# Tuning a minibinder against a Sutterellaceae HicB family protein

Target sequence (possibly one domain of the protein): MTEIYQYPVKATPNGEGGFIGSFRDVPEALTEAESIEELKEMALDALVTSIDFYEEDGREFPAPSAPQPGELMIELPPEAVRRIKALEAR

Starting 92-residue minibinder: MEELTKSVKLNEDLSLSMRKSRTIKRGRPILIIRAVRDGTPAVIIIPRRHPDVDVQVSVIVIILSHYGFEIDESELEEIREKIRKVIEEVLQ

The predicted pose of the binder on its target:
Amino acid sequence: MTEIYQYPVKATPNGEGGFIGSFRDVPEALTEAESIEELKEMALDALVTSIDFYEEDGREFPAPSAPQPGELMIELPPEAVRRIKALEAR
Amino acid sequence: MEELTKSVKLNEDLSLSMRKSRTIKRGRPILIIRAVRDGTPAVIIIPRRHPDVDVQVSVIVIILSHYGFEIDESELEEIREKIRKVIEEVLQ
């Protein structure tokens, strides 16, 4: 069974008719989208992009937390999970 | 082949760097933005693309404020113009 990495994302109104997406586990990663469905796409991109910066810095990527009410779950694809595990082994 | 990163100092202690993604969404690359203020952790901003650059700048400023990078009202127009120029450089 492949290990599943899912990160909660919180949607906050941005004041311009859209939403800011933020991650409790990766607080330095922020995104923005027009709708909740788009937020799922943008949040995945933001999360995967943040792995790039952890790789550059040589830091272990944060572990996911269980969701709080109202949060969306973003599932990382297997290749992103492999990148996270490679960081842990360094 | 790496995408070029463009950088600007927004004021004395806040700086921003930006590149476009290699991945295309809805026919456009997305912007990958990193901002840092002295003494605080860097923030990574991946907003959706807005066709109107002024809206794109406003969204970036809103996200910076949301993260806690307070921008003084007296500096706001200068900072907005600096962000606009970086976006134009990255997308050129």

The site combined an exposed target strand around Leu30 and Glu32 with an acidic helix carrying Asp45, Thr49 and Phe53. The binder's fourth strand paired with that target strand through backbone hydrogen bonds, while its helix covered target Ile20 and Leu30.

All structures and binding effects here were computed from a model of the interface, not measured. Swaps always refer to the binder, and target residues are labelled as such.

## 1. Lys25Arg and Arg48Trp

Lys25 formed a salt bridge with target Asp45, while Arg48 bonded to target Glu32's backbone and paired with target Glu34. Predicted affinity fell. The binder shifted, Arg25 turned to target Glu41, and Trp48 found no stable partner. Removing a positive charge beside acidic residues probably hurt.

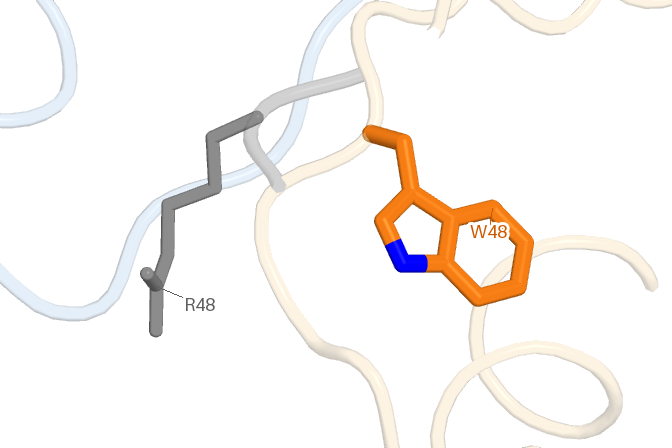
Arg48Trp, with the old binder overlaid on the new pose (old side chain gray, new orange; target residues, blue elsewhere, are too distant to draw). In every panel, a dashed line is a polar contact in that particular model; the text goes by what most predictions agree on, which may be fewer bonds.

## 2. Ala42Leu and His50Tyr

Ala42 grazed target Glu28, and His50 had no consistent contact. The calculation strongly disfavored this candidate. It produced no reliable pose, so contacts could not explain the loss.

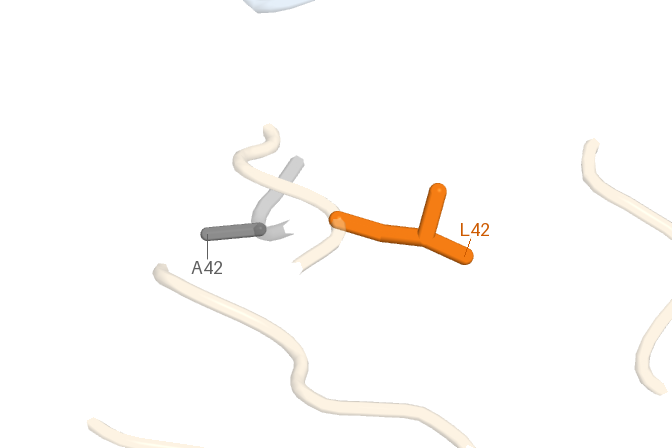
Ala42Leu, with no target residue near enough to show.

## 3. Ile45Gln and Val59Thr

Ile45 brushed target Leu30, and Val59 rested on target Glu32. Computed binding went down. Both replacements kept those contacts, but binder Arg48 lost its hold on target Glu32, suggesting an indirect cost of the more polar side chains.

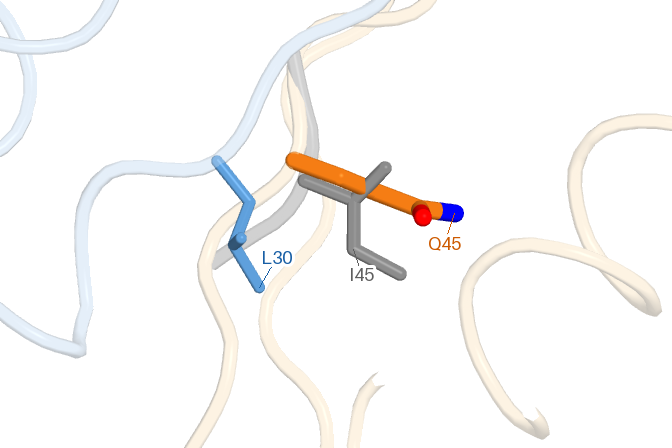
Ile45Gln beside target Leu30.

## 4. Ile45Arg and Ile63Val

Ile45 lay at the edge of target Leu30, while Ile63 covered target Leu30 and Glu32. Predicted affinity dropped. No dependable pose emerged, though adding charge and trimming a side chain may have disturbed this hydrophobic patch.

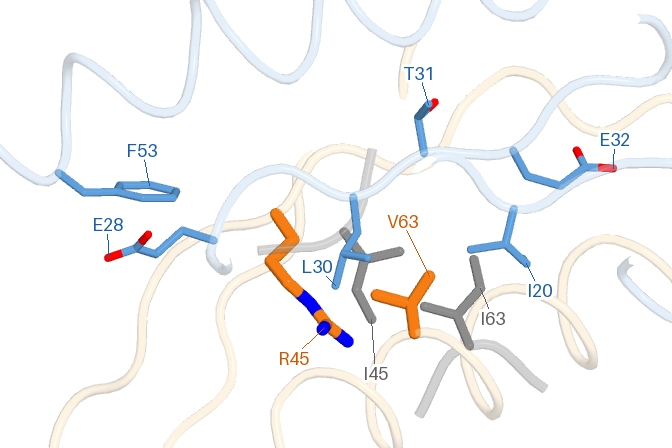
Ile45Arg and Ile63Val near target Ile20, Leu30 and Glu32.

## 5. Ile44Val and Ile45Tyr

Ile44 paired with the target strand and touched target Ser50 and Phe53; Ile45 skimmed target Leu30. The swaps were predicted to diminish binding. Val44 kept the pairing and Tyr45 hydrogen-bonded to target Glu32, but binder Arg48 lost its backbone bond there, perhaps outweighing the gain.

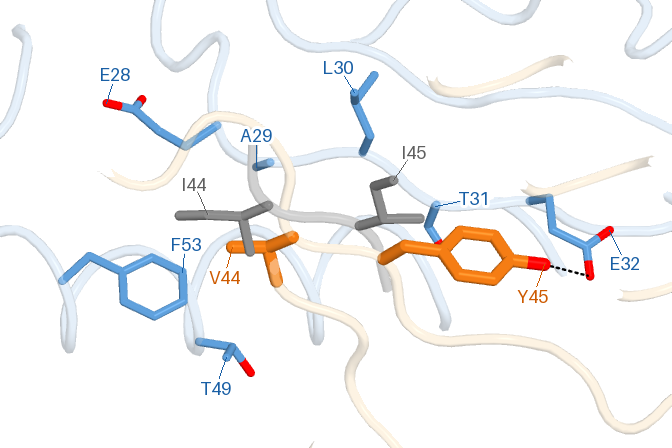
Ile44Val and Ile45Tyr with target Glu28, Thr31, Glu32 and Phe53.

## 6. Pro47Asn and Ile62Tyr

Pro47 lightly touched target Glu32 and Met42, and Ile62 leaned on target Glu16. This candidate was disfavored by the calculation. Asn47 met target Glu32 and Tyr62 moved to target Ile20. Arg48's backbone bond disappeared again, possibly loosening the end of the strand pairing.

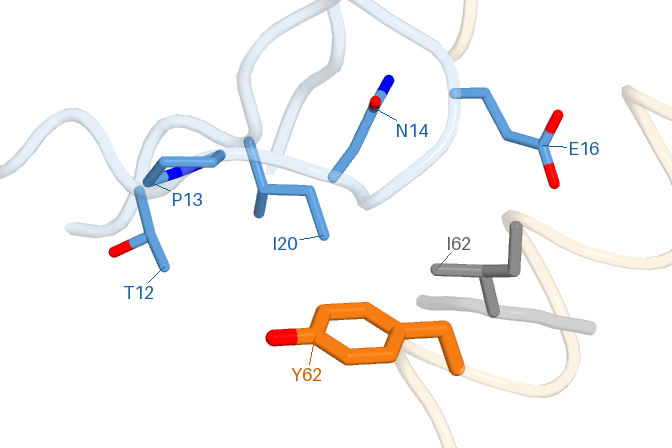
Ile62Tyr near target Thr12, Glu16 and Ile20.

## 7. Val43Ile and Val55Lys

Val43 sat against target Glu28 and Leu30, while Val55 had no regular partner. Predicted affinity rose sharply, and this became the working design. Ile43 kept both contacts, Lys55 formed a salt bridge with target Glu16, and binder His50 reached target Glu34. Charge complementarity plausibly helped, although neither swap was tested alone.

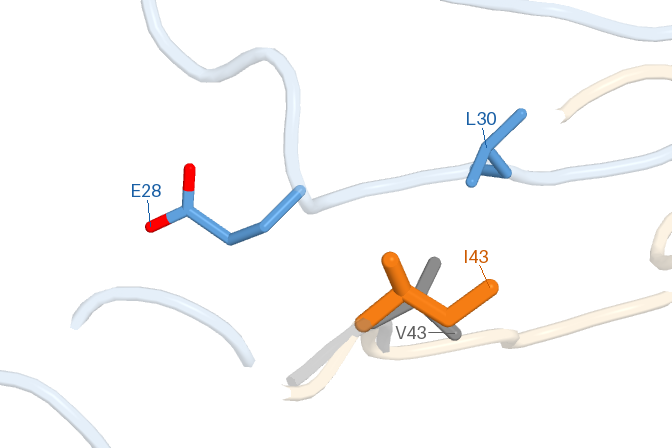
Val43Ile against target Glu28 and Leu30.

## 8. Ala42Leu and Ile45Val

Ala42 and Ile45 made glancing contacts with target Glu28 and Leu30, respectively. Computed binding fell steeply. Val45 settled onto target Leu30, but Leu42 gained nothing and Arg48's backbone bond was lost. Leu42 had now featured in two large losses, so its bulk was a suspect, though never isolated.

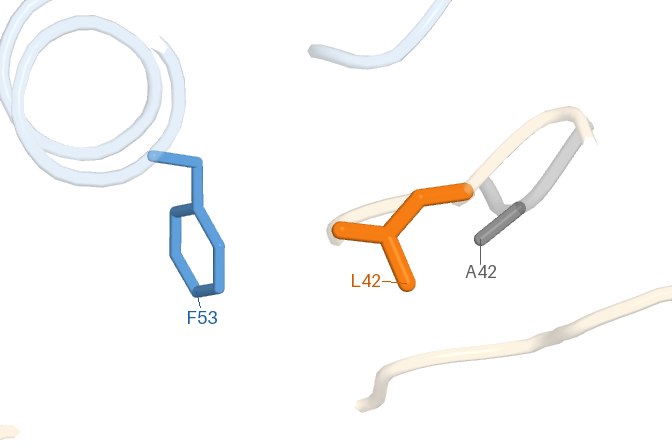
Ala42Leu shown with target Phe53.

## 9. Arg34His and Ile44Phe

Both original side chains touched target Phe53. The calculation disfavored the pair. Phe44 spread across target Glu28, Ala29, Ser50 and Phe53, while binder His34 and Ile32 no longer reached that last residue. The larger ring may have displaced its neighbors.

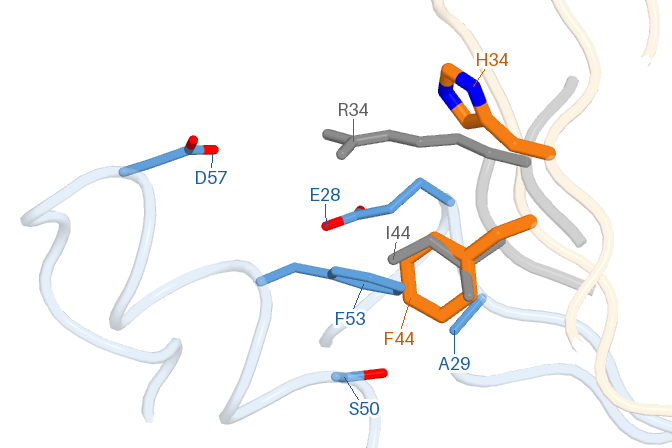
Arg34His and Ile44Phe around target Glu28, Ser50 and Phe53.

## 10. Thr23Ser and Ile30Val

Thr23 had no lasting contact, and Ile30 only brushed target Asp45. Computed binding went up, and both swaps were carried forward. Ser23 hydrogen-bonded to target Glu41, Val30 met target Met42, and binder Ile24 engaged target Asp45 and Val48.

The pose also shifted: binder Ile43 and Ile45 took over the strand pairing from Ile44 and Ile46. The smaller side chains may have allowed this new seating against the target helix.

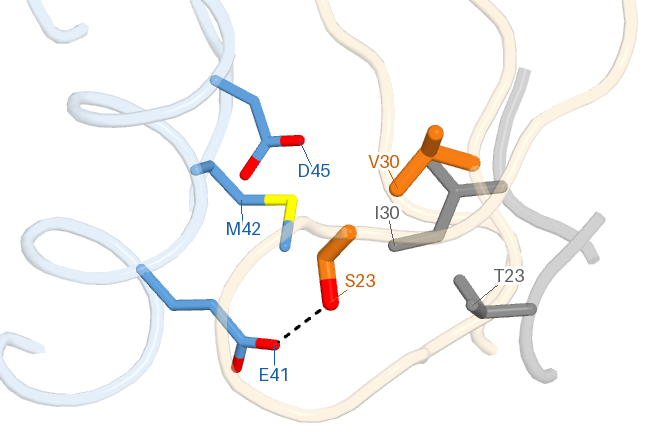
Thr23Ser and Ile30Val with target Glu41, Met42 and Asp45, the old binder overlaid on the new pose.

## 11. Ser23Arg and Arg26Asn

Ser23 and Arg26 both hydrogen-bonded to target Glu41. Predicted affinity declined. The pose moved, Arg23 paired with target Asp45, and Asn26 scarcely reached target Glu38. Binder Ile24 lost target Asp45 and Val48, a loss the new salt bridge apparently could not offset.

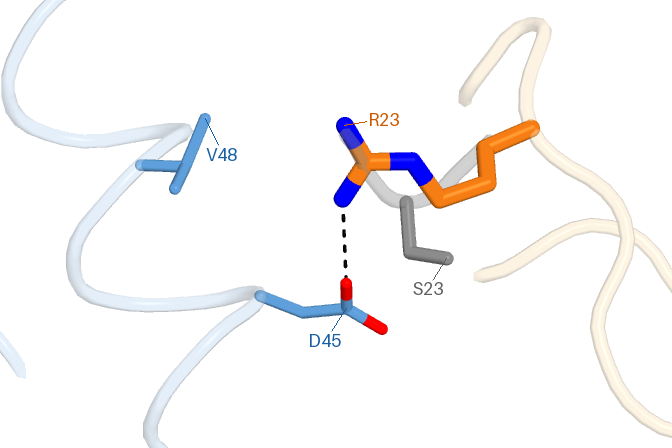
Ser23Arg with target Asp45 and Val48, the old binder overlaid.

## 12. Ser23Lys and Arg34Asn

Ser23 held target Glu41, while Arg34 touched target Phe53 and formed a salt bridge with target Glu56. These swaps were predicted to diminish binding greatly. Asn34 lost the bridge, Lys23 paired with target Asp45, and Ile24 was dislodged again. A long cation at position 23 may compete with Ile24 for that spot.

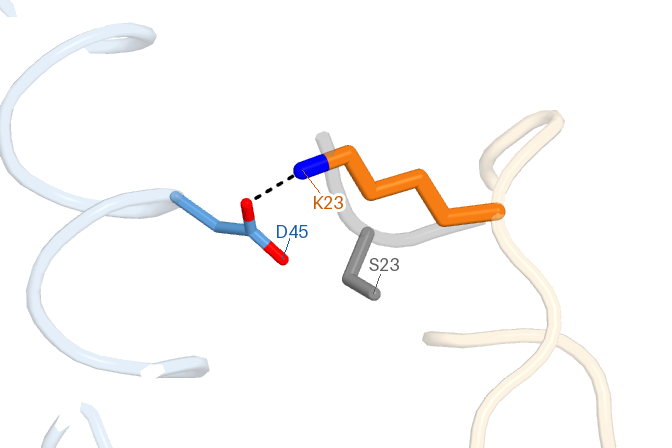
Ser23Lys beside target Asp45, the old binder overlaid.

## 13. Pro47Gln and Lys55Leu

Pro47 now contacted target Glu32, Glu38 and Met42, and Lys55 paired with target Glu34. Computed binding dropped sharply. Gln47 retained only target Glu32, while Leu55 rested on target Glu16. Losing the proline's fit and the lysine's charge could both have mattered.

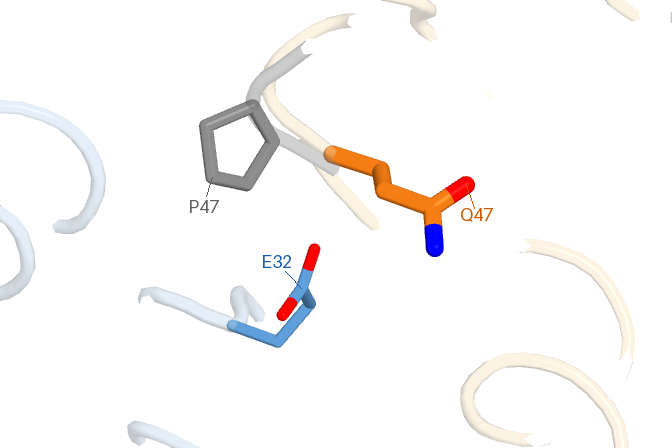
Pro47Gln beside target Glu32, the old binder overlaid.

## 14. Val30Ala and Ile43Thr

Val30 touched target Met42; Ile43 paired with the target strand and lay against target Thr49 and Phe53. The candidate was heavily disfavored by the calculation. Both replacements made only faint contacts, and position 43 lost its backbone bonds. Hydrophobic bulk here probably helped seat the sheet.

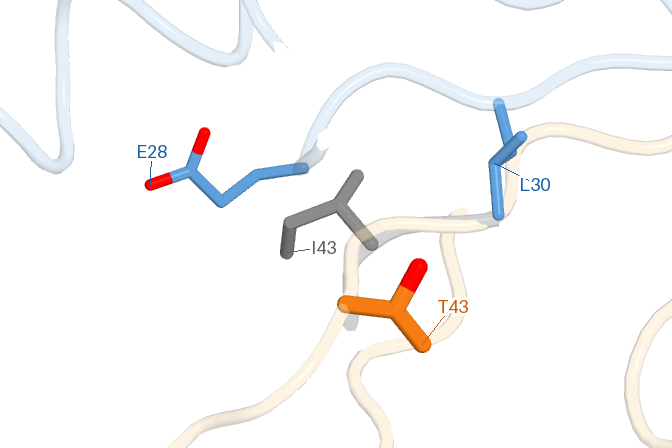
Ile43Thr with target Glu28 and Leu30, the old binder overlaid.

## 15. Pro41Val and Ile45Val

Pro41 rested on target Phe53, while Ile45 bonded to the target strand and touched target Asp45 and Ala46. Predicted affinity rose, giving a new working design. Val41 kept its contact, and Val45 added target Thr49 while losing a backbone bond to target Glu32. Valine suits strands better than proline, and the shifted pose had given position 45 different surroundings than in candidate 8; either could have contributed.

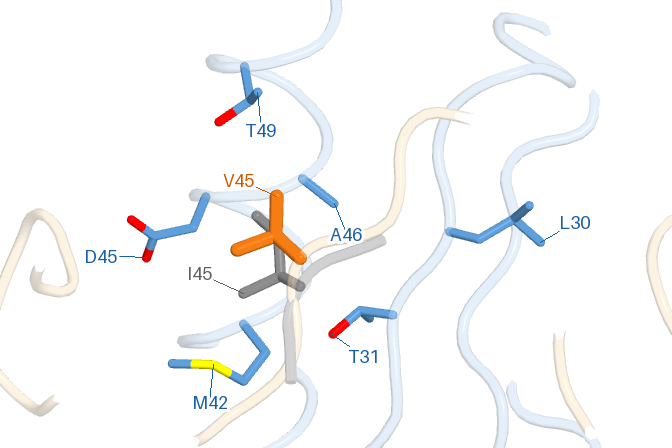
Ile45Val among target Leu30, Thr31, Asp45, Ala46 and Thr49.

## 16. Ile44Tyr and Pro47Ala

Ile44 lay on target Leu30, and Pro47 on target Met42. Computed binding went far down. Tyr44 took up the pairing with target Glu28 and Leu30 and reached target Phe53, while Ala47 and Val30 lost target Met42. This suggested a slide back toward the earlier strand alignment.

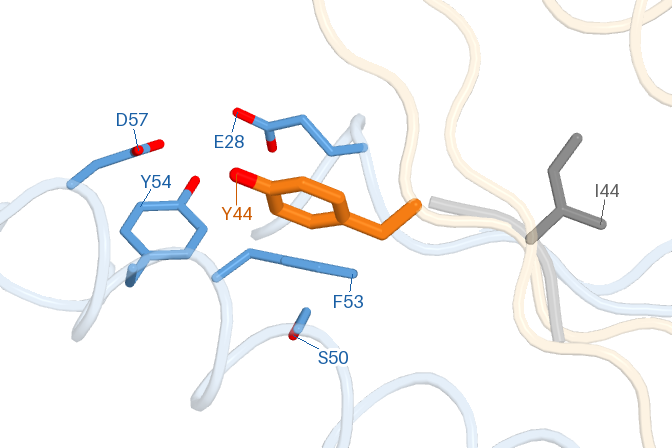
Ile44Tyr near target Glu28, Ser50 and Phe53, the old binder overlaid.

## 17. Arg22Tyr and Ile46Val

Arg22 grazed target Asp45, and Ile46 touched target Thr31 and Glu32. Predicted affinity was essentially unchanged, so the working design stayed. Both replacements kept the same contacts, suggesting some tolerance at these positions.

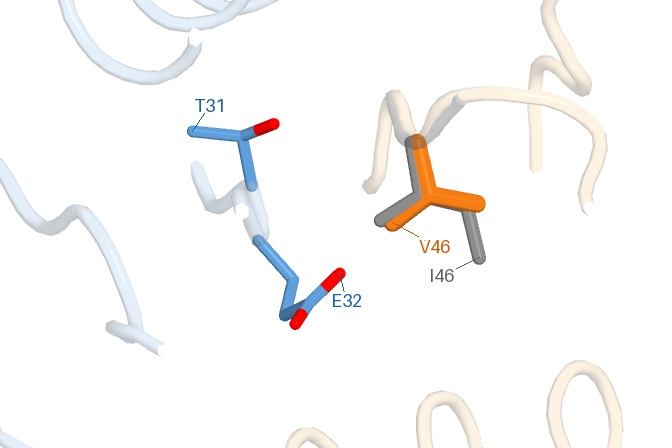
Ile46Val against target Thr31 and Glu32.

## 18. Ile32Val and Ile62Glu

Ile32 just reached target Thr49, while Ile62 contacted target Glu16 and Ile20. Computed binding held about level, and neither swap was kept. Val32 remained marginal, and Glu62 sat near the like charge of target Glu16. Binder Ile63 picked up target Ile20, perhaps compensating.

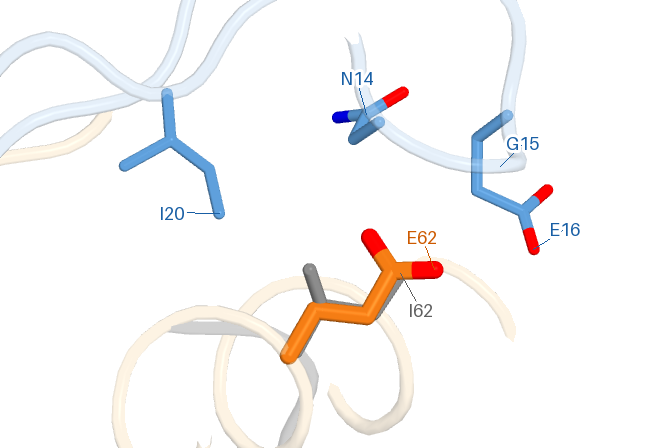
Ile62Glu near target Asn14, Glu16 and Ile20.

## What the predictions favor

Candidate 15 was the best overall, with predicted binding far above the start. It carried Thr23Ser, Ile30Val, Pro41Val, Val43Ile, Ile45Val and Val55Lys.

Final sequence: MEELTKSVKLNEDLSLSMRKSRSIKRGRPVLIIRAVRDGTVAIIVIPRRHPDVDKQVSVIVIILSHYGFEIDESELEEIREKIRKVIEEVLQ

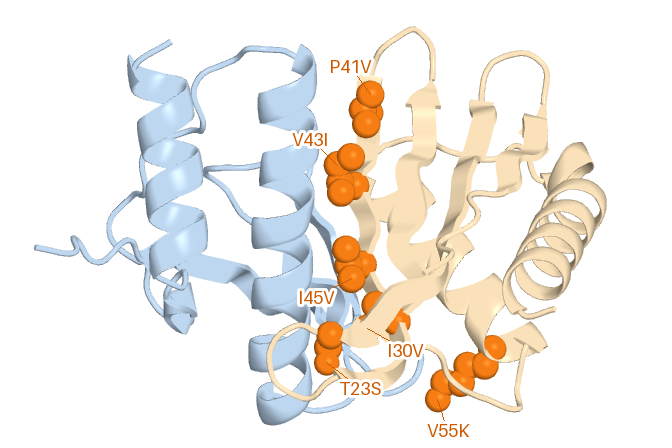
The final complex, with the target pale blue, the binder pale orange and changed side chains as orange spheres.

Because swaps came in pairs, preferences at single positions are inferences. The predictions favor a binder strand of branched hydrophobic residues, with Ile43 and Val45 bonding to the target's backbone and fitting their side chains against its helix. Around them, Val41 covers target Phe53, Val30 and Pro47 cover target Met42, and Ile44, Ile63 and Tyr67 surround target Leu30.

At the rim, they favor a small polar Ser23 beside target Glu41, leaving Ile24 room on the target helix. Positive charges suit the acidic border: Arg28 meets target Glu38 and Glu41, Arg34 meets target Glu56, and Arg49 and Lys55 share target Glu34.

The calculations argue against long cations at binder position 23, leucine at 42, aromatics at 44, shrinking 30 and 43 together, and replacing Arg34, Pro47 or Lys55. A new salt bridge or a larger ring was generally disfavored when it came at the cost of existing strand pairing or packing against the target helix.